Interviewer: What surface does this binder cover?

Designer: A largely hydrophobic stretch of strands, with bordering loops and helices, on a late embryogenesis abundant protein from Nitrososphaerota that contains an LEA-2 subgroup domain. All structures and outcomes here are model predictions, untested by experiment.

Interviewer: The target sequence is: MSAFGYSQYAAASQIGVEITESDLVEKTDLGSAYNVELKFENPSLLMLTAGETDFFVIADGQTIGEGQLEPFTLPALGNKEVKGTFQTSTEINSENTPVVKISGVSKYDVFFTTIDVPFVFYPTEEQAREFIHQE

The starting minibinder, 64 residues with two helices, is: KDEINKKLKKFAKDAQKQIKEQVKKQAKKSGGSSSLLEQLLLQMYTIGVLAAIAFVLAYANNKQ

Computed backbone of the complex, before any changes:
Amino acid sequence: MSAFGYSQYAAASQIGVEITESDLVEKTDLGSAYNVELKFENPSLLMLTAGETDFFVIADGQTIGEGQLEPFTLPALGNKEVKGTFQTSTEINSENTPVVKISGVSKYDVFFTTIDVPFVFYPTEEQAREFIHQE
Amino acid sequence: KDEINKKLKKFAKDAQKQIKEQVKKQAKKSGGSSSLLEQLLLQMYTIGVLAAIAFVLAYANNKQ
């Protein structure tokens, strides 16, 4: 019972993600838009029915990007390819404005209700450099 | 393509510690020691964070 519970807990922390497609859709002087496709792998026995996910990328107190992930069902012990979009602004100071925060909300259908799961991620300075600037 | 997914795996691994801490705080608030609630929150939170990281890395890889 505890060994089985621990096994499922460990599997829940092992959700896999892979970028399978990414295409620039449009580039203007106001910003860029991308189509992205991800593949999630679920090693657990817990199926998830996800609604829309919306997130924002914040650098230097400004939102510099936002993204949307389409609803999907992630099967137990399975995988799912999911589509989304990502839009950025063109005003990026690459030298002194690393990404400091990613913040969003995902919707999930649990039992007979829908819940909102807010999330936040604070990248390290090294990770933030990888997001904005490449030499 | 394989290079960007290697970076994504590294980011995902580094993010797991932060994710676990946030999920534990939320699970503690709702009922103490229920491991099922924590499992659900861990999965849901992880998906959101990893999706966002992946989108930003895909953007960085496509920027020319």

Suppose I'm ordering a variant with L to Y at position 8 and Y to A at position 45. Is it predicted to bind better or worse?

Designer: Binder L8 rests on target V17, E18 and I19, while Y45 touches target F119 and hydrogen-bonds to the V120 backbone. Predicted binding drops. Y8 keeps only target V17, and A45 hardly reaches the surface. Lost packing at either position could be responsible.

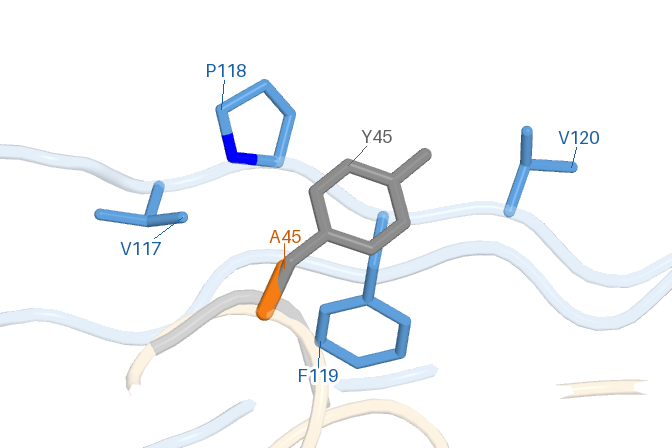
Y to A at position 45 near target V117 to V120, with the old side chain gray, the new one orange and target residues blue. The close-ups each come from a single predicted structure, whose polar contacts are dashed; some don't hold up in repeat predictions, and the text doesn't count them.

Interviewer: After Q to H at position 43, how well is it expected to bind?

Designer: Q43 touches target I15 and L48 and hydrogen-bonds to N42, S44 and the L46 backbone. The variant is predicted to bind about as well as before. Histidine keeps the bond to target S44 and adds packing, perhaps offsetting the lost bonds. The starting sequence remains the working design.

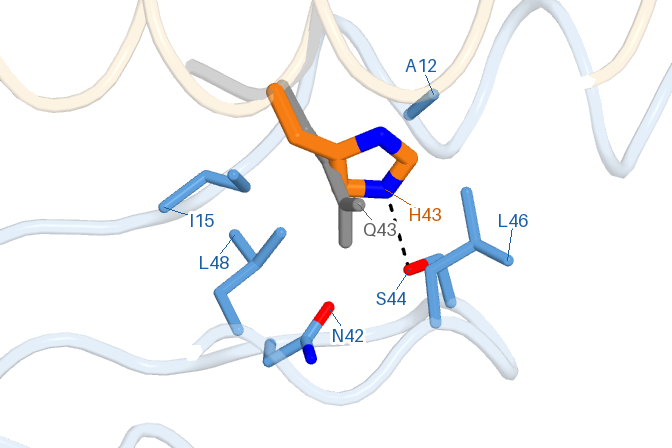
Q to H at position 43, near target N42, S44 and L46.

Interviewer: Is M to L at position 44, with A to F at position 58, a downgrade?

Designer: M44 sits among target L48, Y108, I115 and V117, and A58 against target I19 and V36. Yes, a predicted downgrade. L44 loses target I115 and the backbone bond to Y108, while F58 trades target I19 for S22 and Y34. Either substitution may fit poorly.

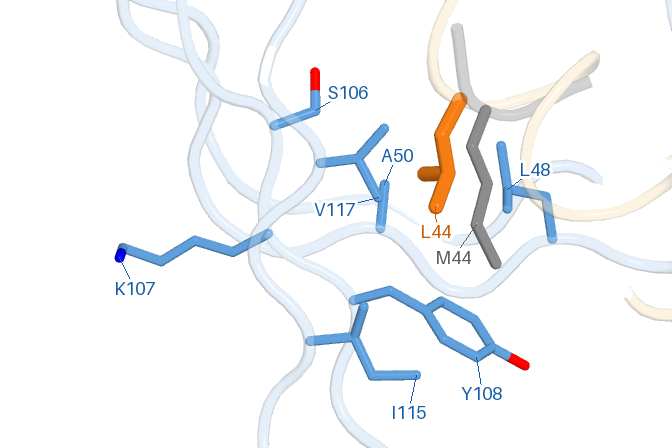
M to L at position 44, among target L48, Y108, I115 and V117.

Interviewer: Is the effect of Y to I at position 45 on predicted affinity positive, negative or null?

Designer: This tyrosine meets target F119 and the V120 backbone. The computed effect is positive, and I45 joins the working design. It only grazes target V117, P118 and F119, but binder Q22 now bonds to the V120 backbone, and binder D14 to target Q127. Those bonds also appear in the alanine variant, so they alone don't ensure a gain.

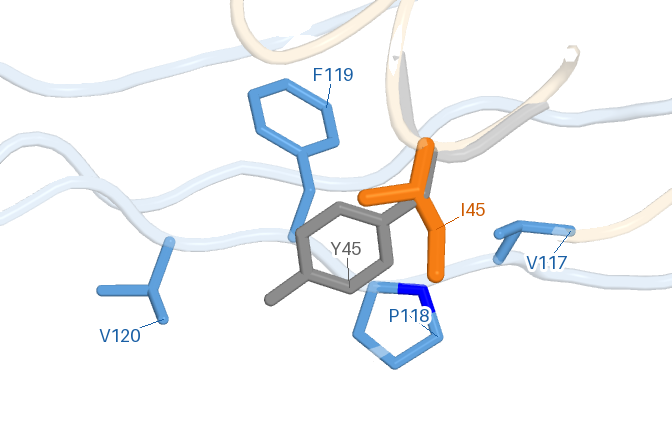
Y to I at position 45, beside target V117 to V120.

Interviewer: Would the variant with I to K at position 53 be predicted to bind less well?

Designer: I53 lies against target F121. Yes, far less well, the prediction says. Lysine loses that contact and merely brushes target I102. Placing a charge in such hydrophobic surroundings is probably costly.

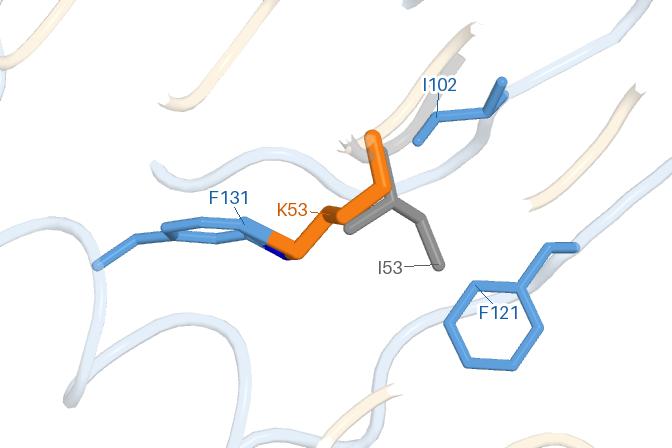
I to K at position 53, near target I102, F121 and F131.

Interviewer: Would K to Y at position 7, with A to L at position 52, help or hurt?

Designer: K7 skims target E130, and A52 nestles against target F55 and I102. The pair is predicted to hurt badly. No reliable bound arrangement emerges, so there are no new contacts to interpret. Crowding at position 52 is only a guess.

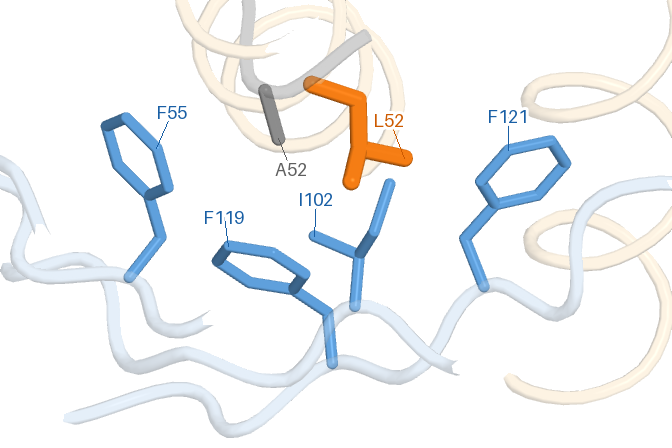
A to L at position 52, with target F55, I102, F119 and F121.

Interviewer: If I order L to Y at position 50, is the expected binding better or worse?

Designer: L50 contacts target V17. Better; modelled binding improves, and Y50 is kept. It still contacts V17, while binder Y59 and N62 pick up target H133. The local contacts don't explain the gain.

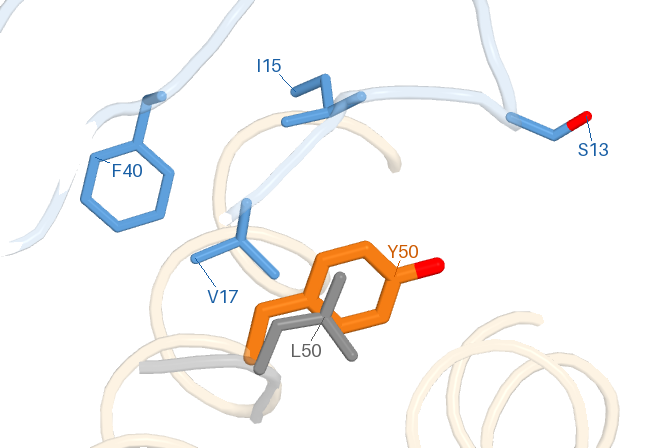
L to Y at position 50, near target I15, V17 and F40.

Interviewer: How well is it predicted to bind after G to D at position 48?

Designer: G48 makes only glancing contact with target S106 and F119. Probably less well than before, by the prediction. Aspartate hydrogen-bonds to target S106 and Y108, but those bonds may not repay the cost of stripping water from its charge. Binder M44 also loses target V117.

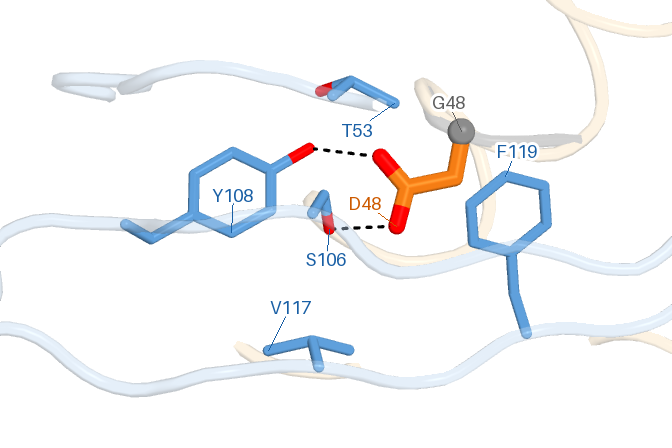
G to D at position 48, near target S106, Y108 and F119.

Interviewer: Should Q to L at position 26, with Q to H at position 43, count as a downgrade?

Designer: Q26 touches target P118 and bonds to its backbone. Q43 meets target I15, L46 and L48 and bonds to N42 and S44. Yes, a computed downgrade. Leucine cannot make that side-chain bond to P118, and histidine loses N42. Since histidine alone is about neutral in the starting design, suspicion falls on position 26.

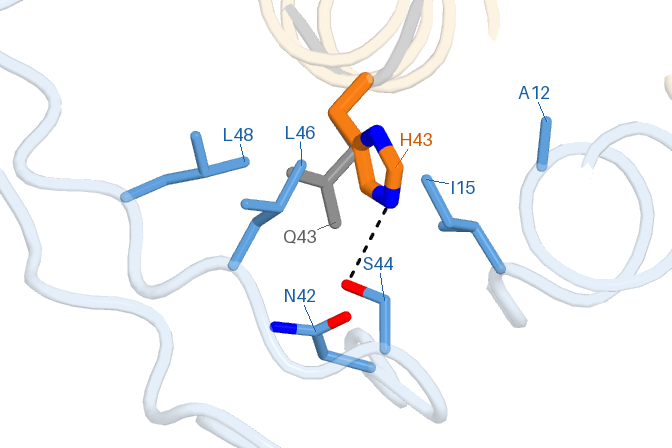
Q to H at position 43, with target I15, N42, S44 and L48.

Interviewer: Take I to E at position 45 and V to A at position 56. Positive, negative or null?

Designer: I45 grazes target V117, P118 and F119, while V56 presses against target F86 and F131. The predicted effect is strongly negative. Glutamate puts a charge beside that same nonpolar patch, and alanine loses target F86. Binder Q26 also lets go of target P118. Either substitution could contribute.

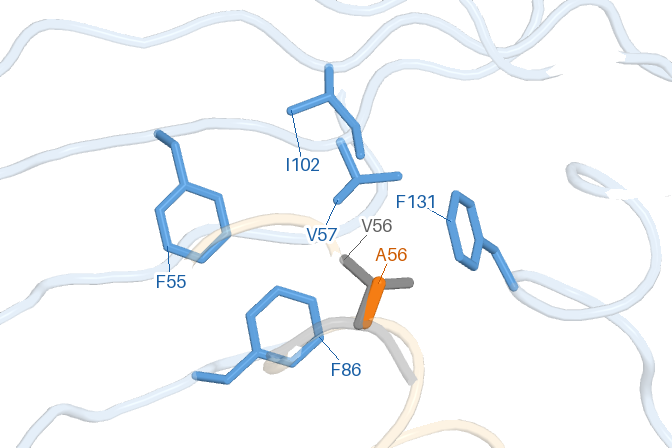
V to A at position 56, near target F55, F86 and F131.

Interviewer: Would the variant with K to S at position 1 and F to M at position 55 be expected to bind less well?

Designer: K1 bonds to the target's T20 backbone and forms a salt bridge with E21. Binder F55 sits among target V36, L38, F55, L69, G84, T85 and F86. No, it is expected to bind better, and both substitutions carry forward. S1 has no lasting contact, and M55 keeps the pocket apart from target L69 and F86. Flexible methionine may fit more comfortably, though neither change is isolated.

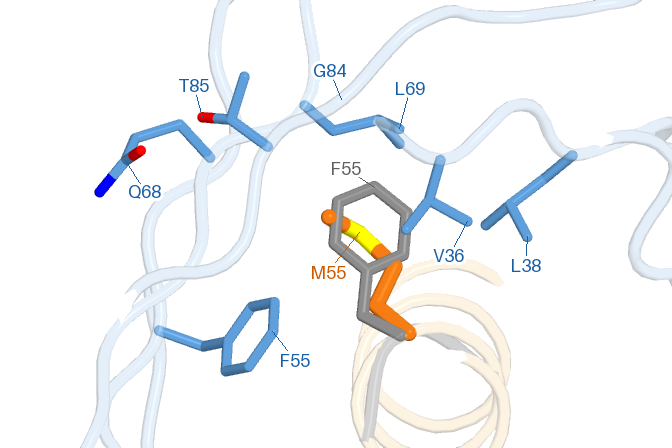
F to M at binder position 55, among target V36, L38, F55 and G84.

Interviewer: Would K to R at position 10 help or hurt?

Designer: K10 has no consistent partner on the target. Neither, really, in the prediction, so lysine stays. Arginine forms a salt bridge with target E130, but competition from water may leave little net benefit.

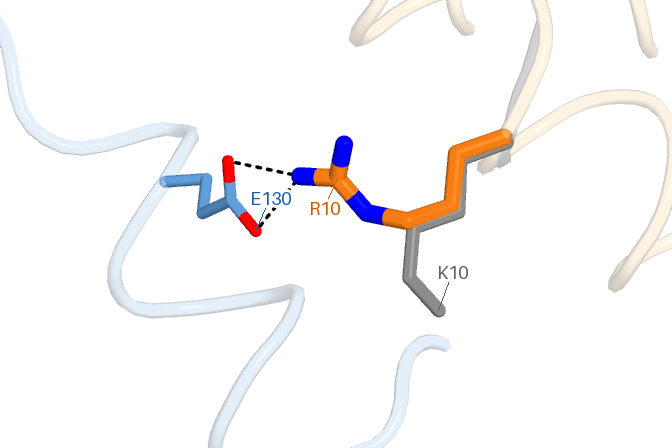
K to R at position 10, beside target E130.

Interviewer: I'm considering ordering A to E at position 60. Better or worse?

Designer: A60 touches target F131, and its backbone bonds to that of target Q134. Worse; computed binding drops. Glutamate retains F131 but loses the backbone bond, and binder Y59 loses its packing with target I92. The larger, charged residue may unsettle this end of the helix.

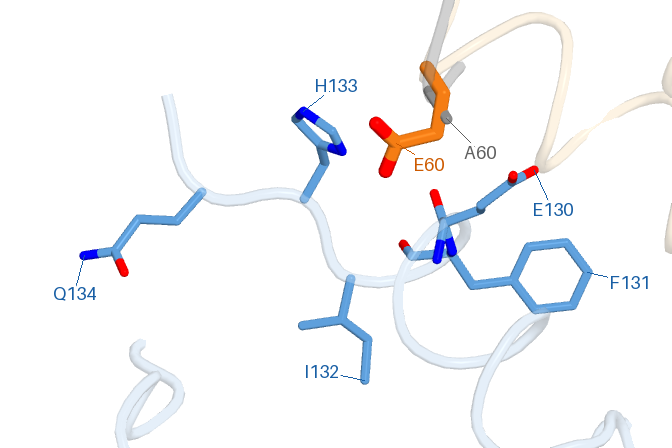
A to E at position 60, near target F131, H133 and Q134.

Interviewer: After L to A at position 42, how well is it expected to bind?

Designer: L42 leans on target A12. Predicted binding is about the same, and leucine stays. Alanine has no stable contact, suggesting that this bit of packing contributes little.

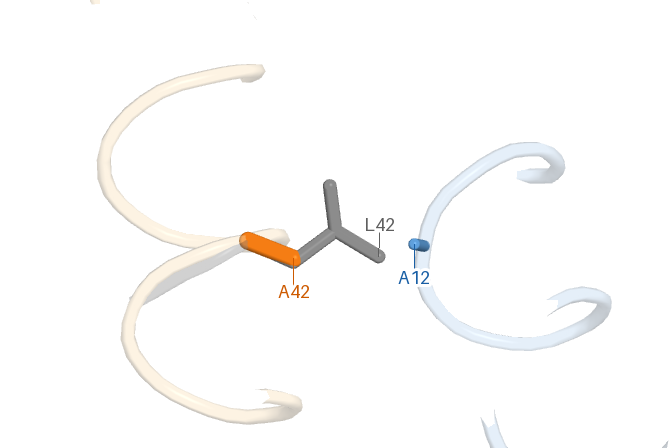
L to A at position 42, beside target A12.

Interviewer: Is Q to T at position 22, with M to D at position 44, a downgrade?

Designer: Q22 touches target V120 and bonds to its backbone, and M44 lies among target L48, Y108, I115 and V117. Yes, a modelled downgrade. Threonine loses the bond. Aspartate bonds to target S106 but gives up L48 and I115. Shorter reach and a charge among hydrophobic residues are both plausible causes.

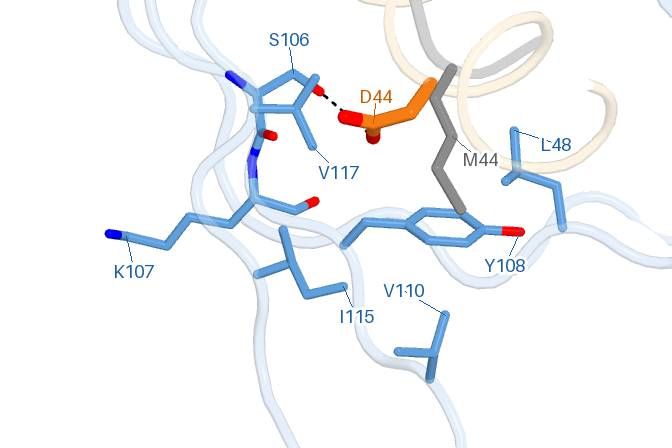
M to D at position 44, near target L48, S106, Y108 and I115.

Interviewer: What is the effect on computed affinity of Q to F at position 22?

Designer: Again, this glutamine holds the target's V120 backbone. The expected effect is negative. Phenylalanine spreads over target P118, F119 and V120 without that hydrogen bond, and binder Q26 loses P118. Backbone recognition seems more valuable here than added packing.

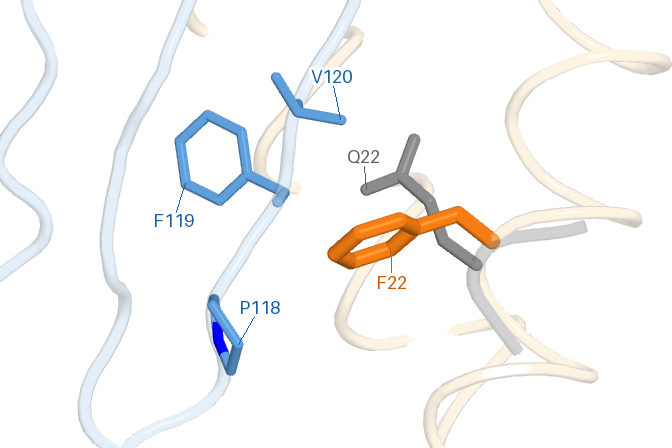
Q to F at position 22, beside target P118, F119 and V120.

Interviewer: Would the variant with A to F at position 52 be predicted to bind less well?

Designer: A52 now rests against target F55. Yes, it is predicted to bind far less well. The ring reaches target F55, V57 and I102, but binder M55 loses target L38 and binder A60 loses target F131. Bulk here probably displaces the helix, which would also fit the leucine variant.

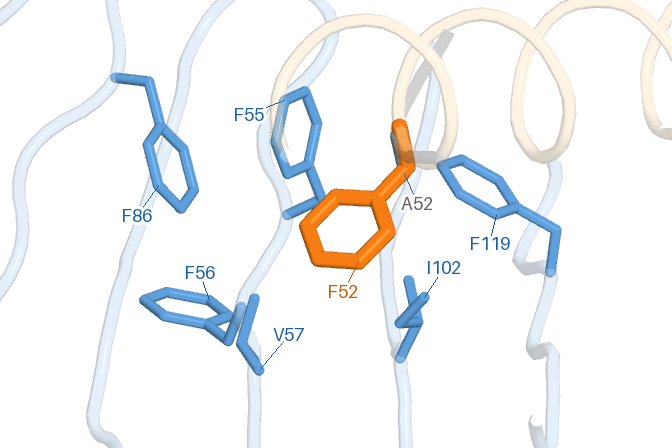
A to F at position 52, among target F55, V57 and I102.

Interviewer: Would I to H at position 45 help or hurt?

Designer: I45 lightly contacts target V117, P118 and F119. The substitution hurts predicted binding. Histidine touches V117 and bonds to the P118 backbone, while binder Q26 loses its own hold there. Taken with the other variants, this suggests a preference for a medium-sized nonpolar residue that leaves the target backbone to the binder's glutamines.

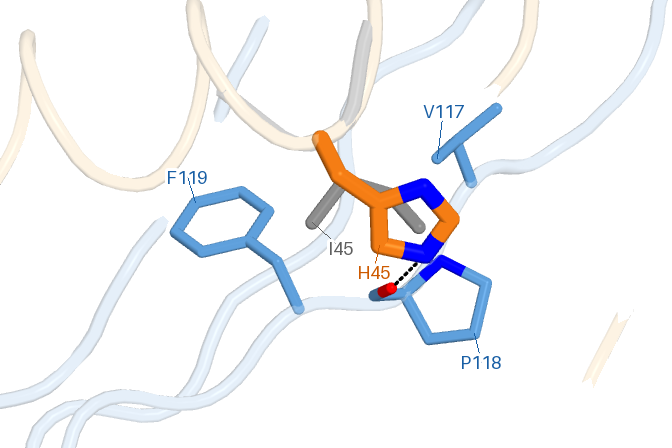
I to H at position 45, beside target V117, P118 and F119.

Interviewer: Which design comes out best overall?

Designer: The one carrying K to S at position 1, Y to I at position 45, L to Y at position 50 and F to M at position 55. It is predicted to bind far better than the start, with a confidently modelled interface.

Its sequence is: SDEINKKLKKFAKDAQKQIKEQVKKQAKKSGGSSSLLEQLLLQMITIGVYAAIAMVLAYANNKQ

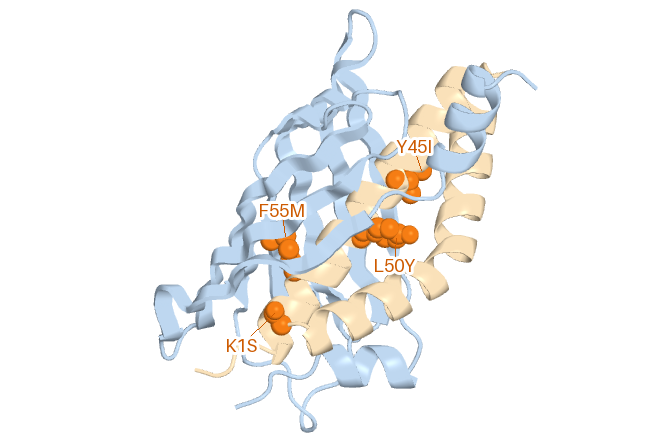
The whole final complex, with the target pale blue, the binder pale orange and side chains that differ from the start as orange spheres.

Interviewer: So what does this target want from a binder?

Designer: The predictions favor a mostly hydrophobic second helix, closely matched in size to the surface. Binder M44 reaches target L48, Y108, I115 and V117, binder I53 meets target F121, binder M55 fills the pocket by target V36 and L38, and binder V56 meets target F86 and F131. Along that helix, they favor isoleucine at 45, tyrosine at 50 and small residues at 48, 52 and 60.

On the first helix, they favor glutamines at 22 and 26, long and polar enough to bond to the target backbone at V120 and P118, with binder L8 and F11 supplying packing. Binder positions 10, 42 and 43 appear more forgiving.

They disfavor bulk at binder position 52, lysine at 53 and acidic residues at 48 and 60. Acids at 44 and 45 also look risky, although that evidence comes from paired substitutions. Above all, they favor preserving the hydrophobic fit over adding a hydrogen bond or salt bridge for its own sake.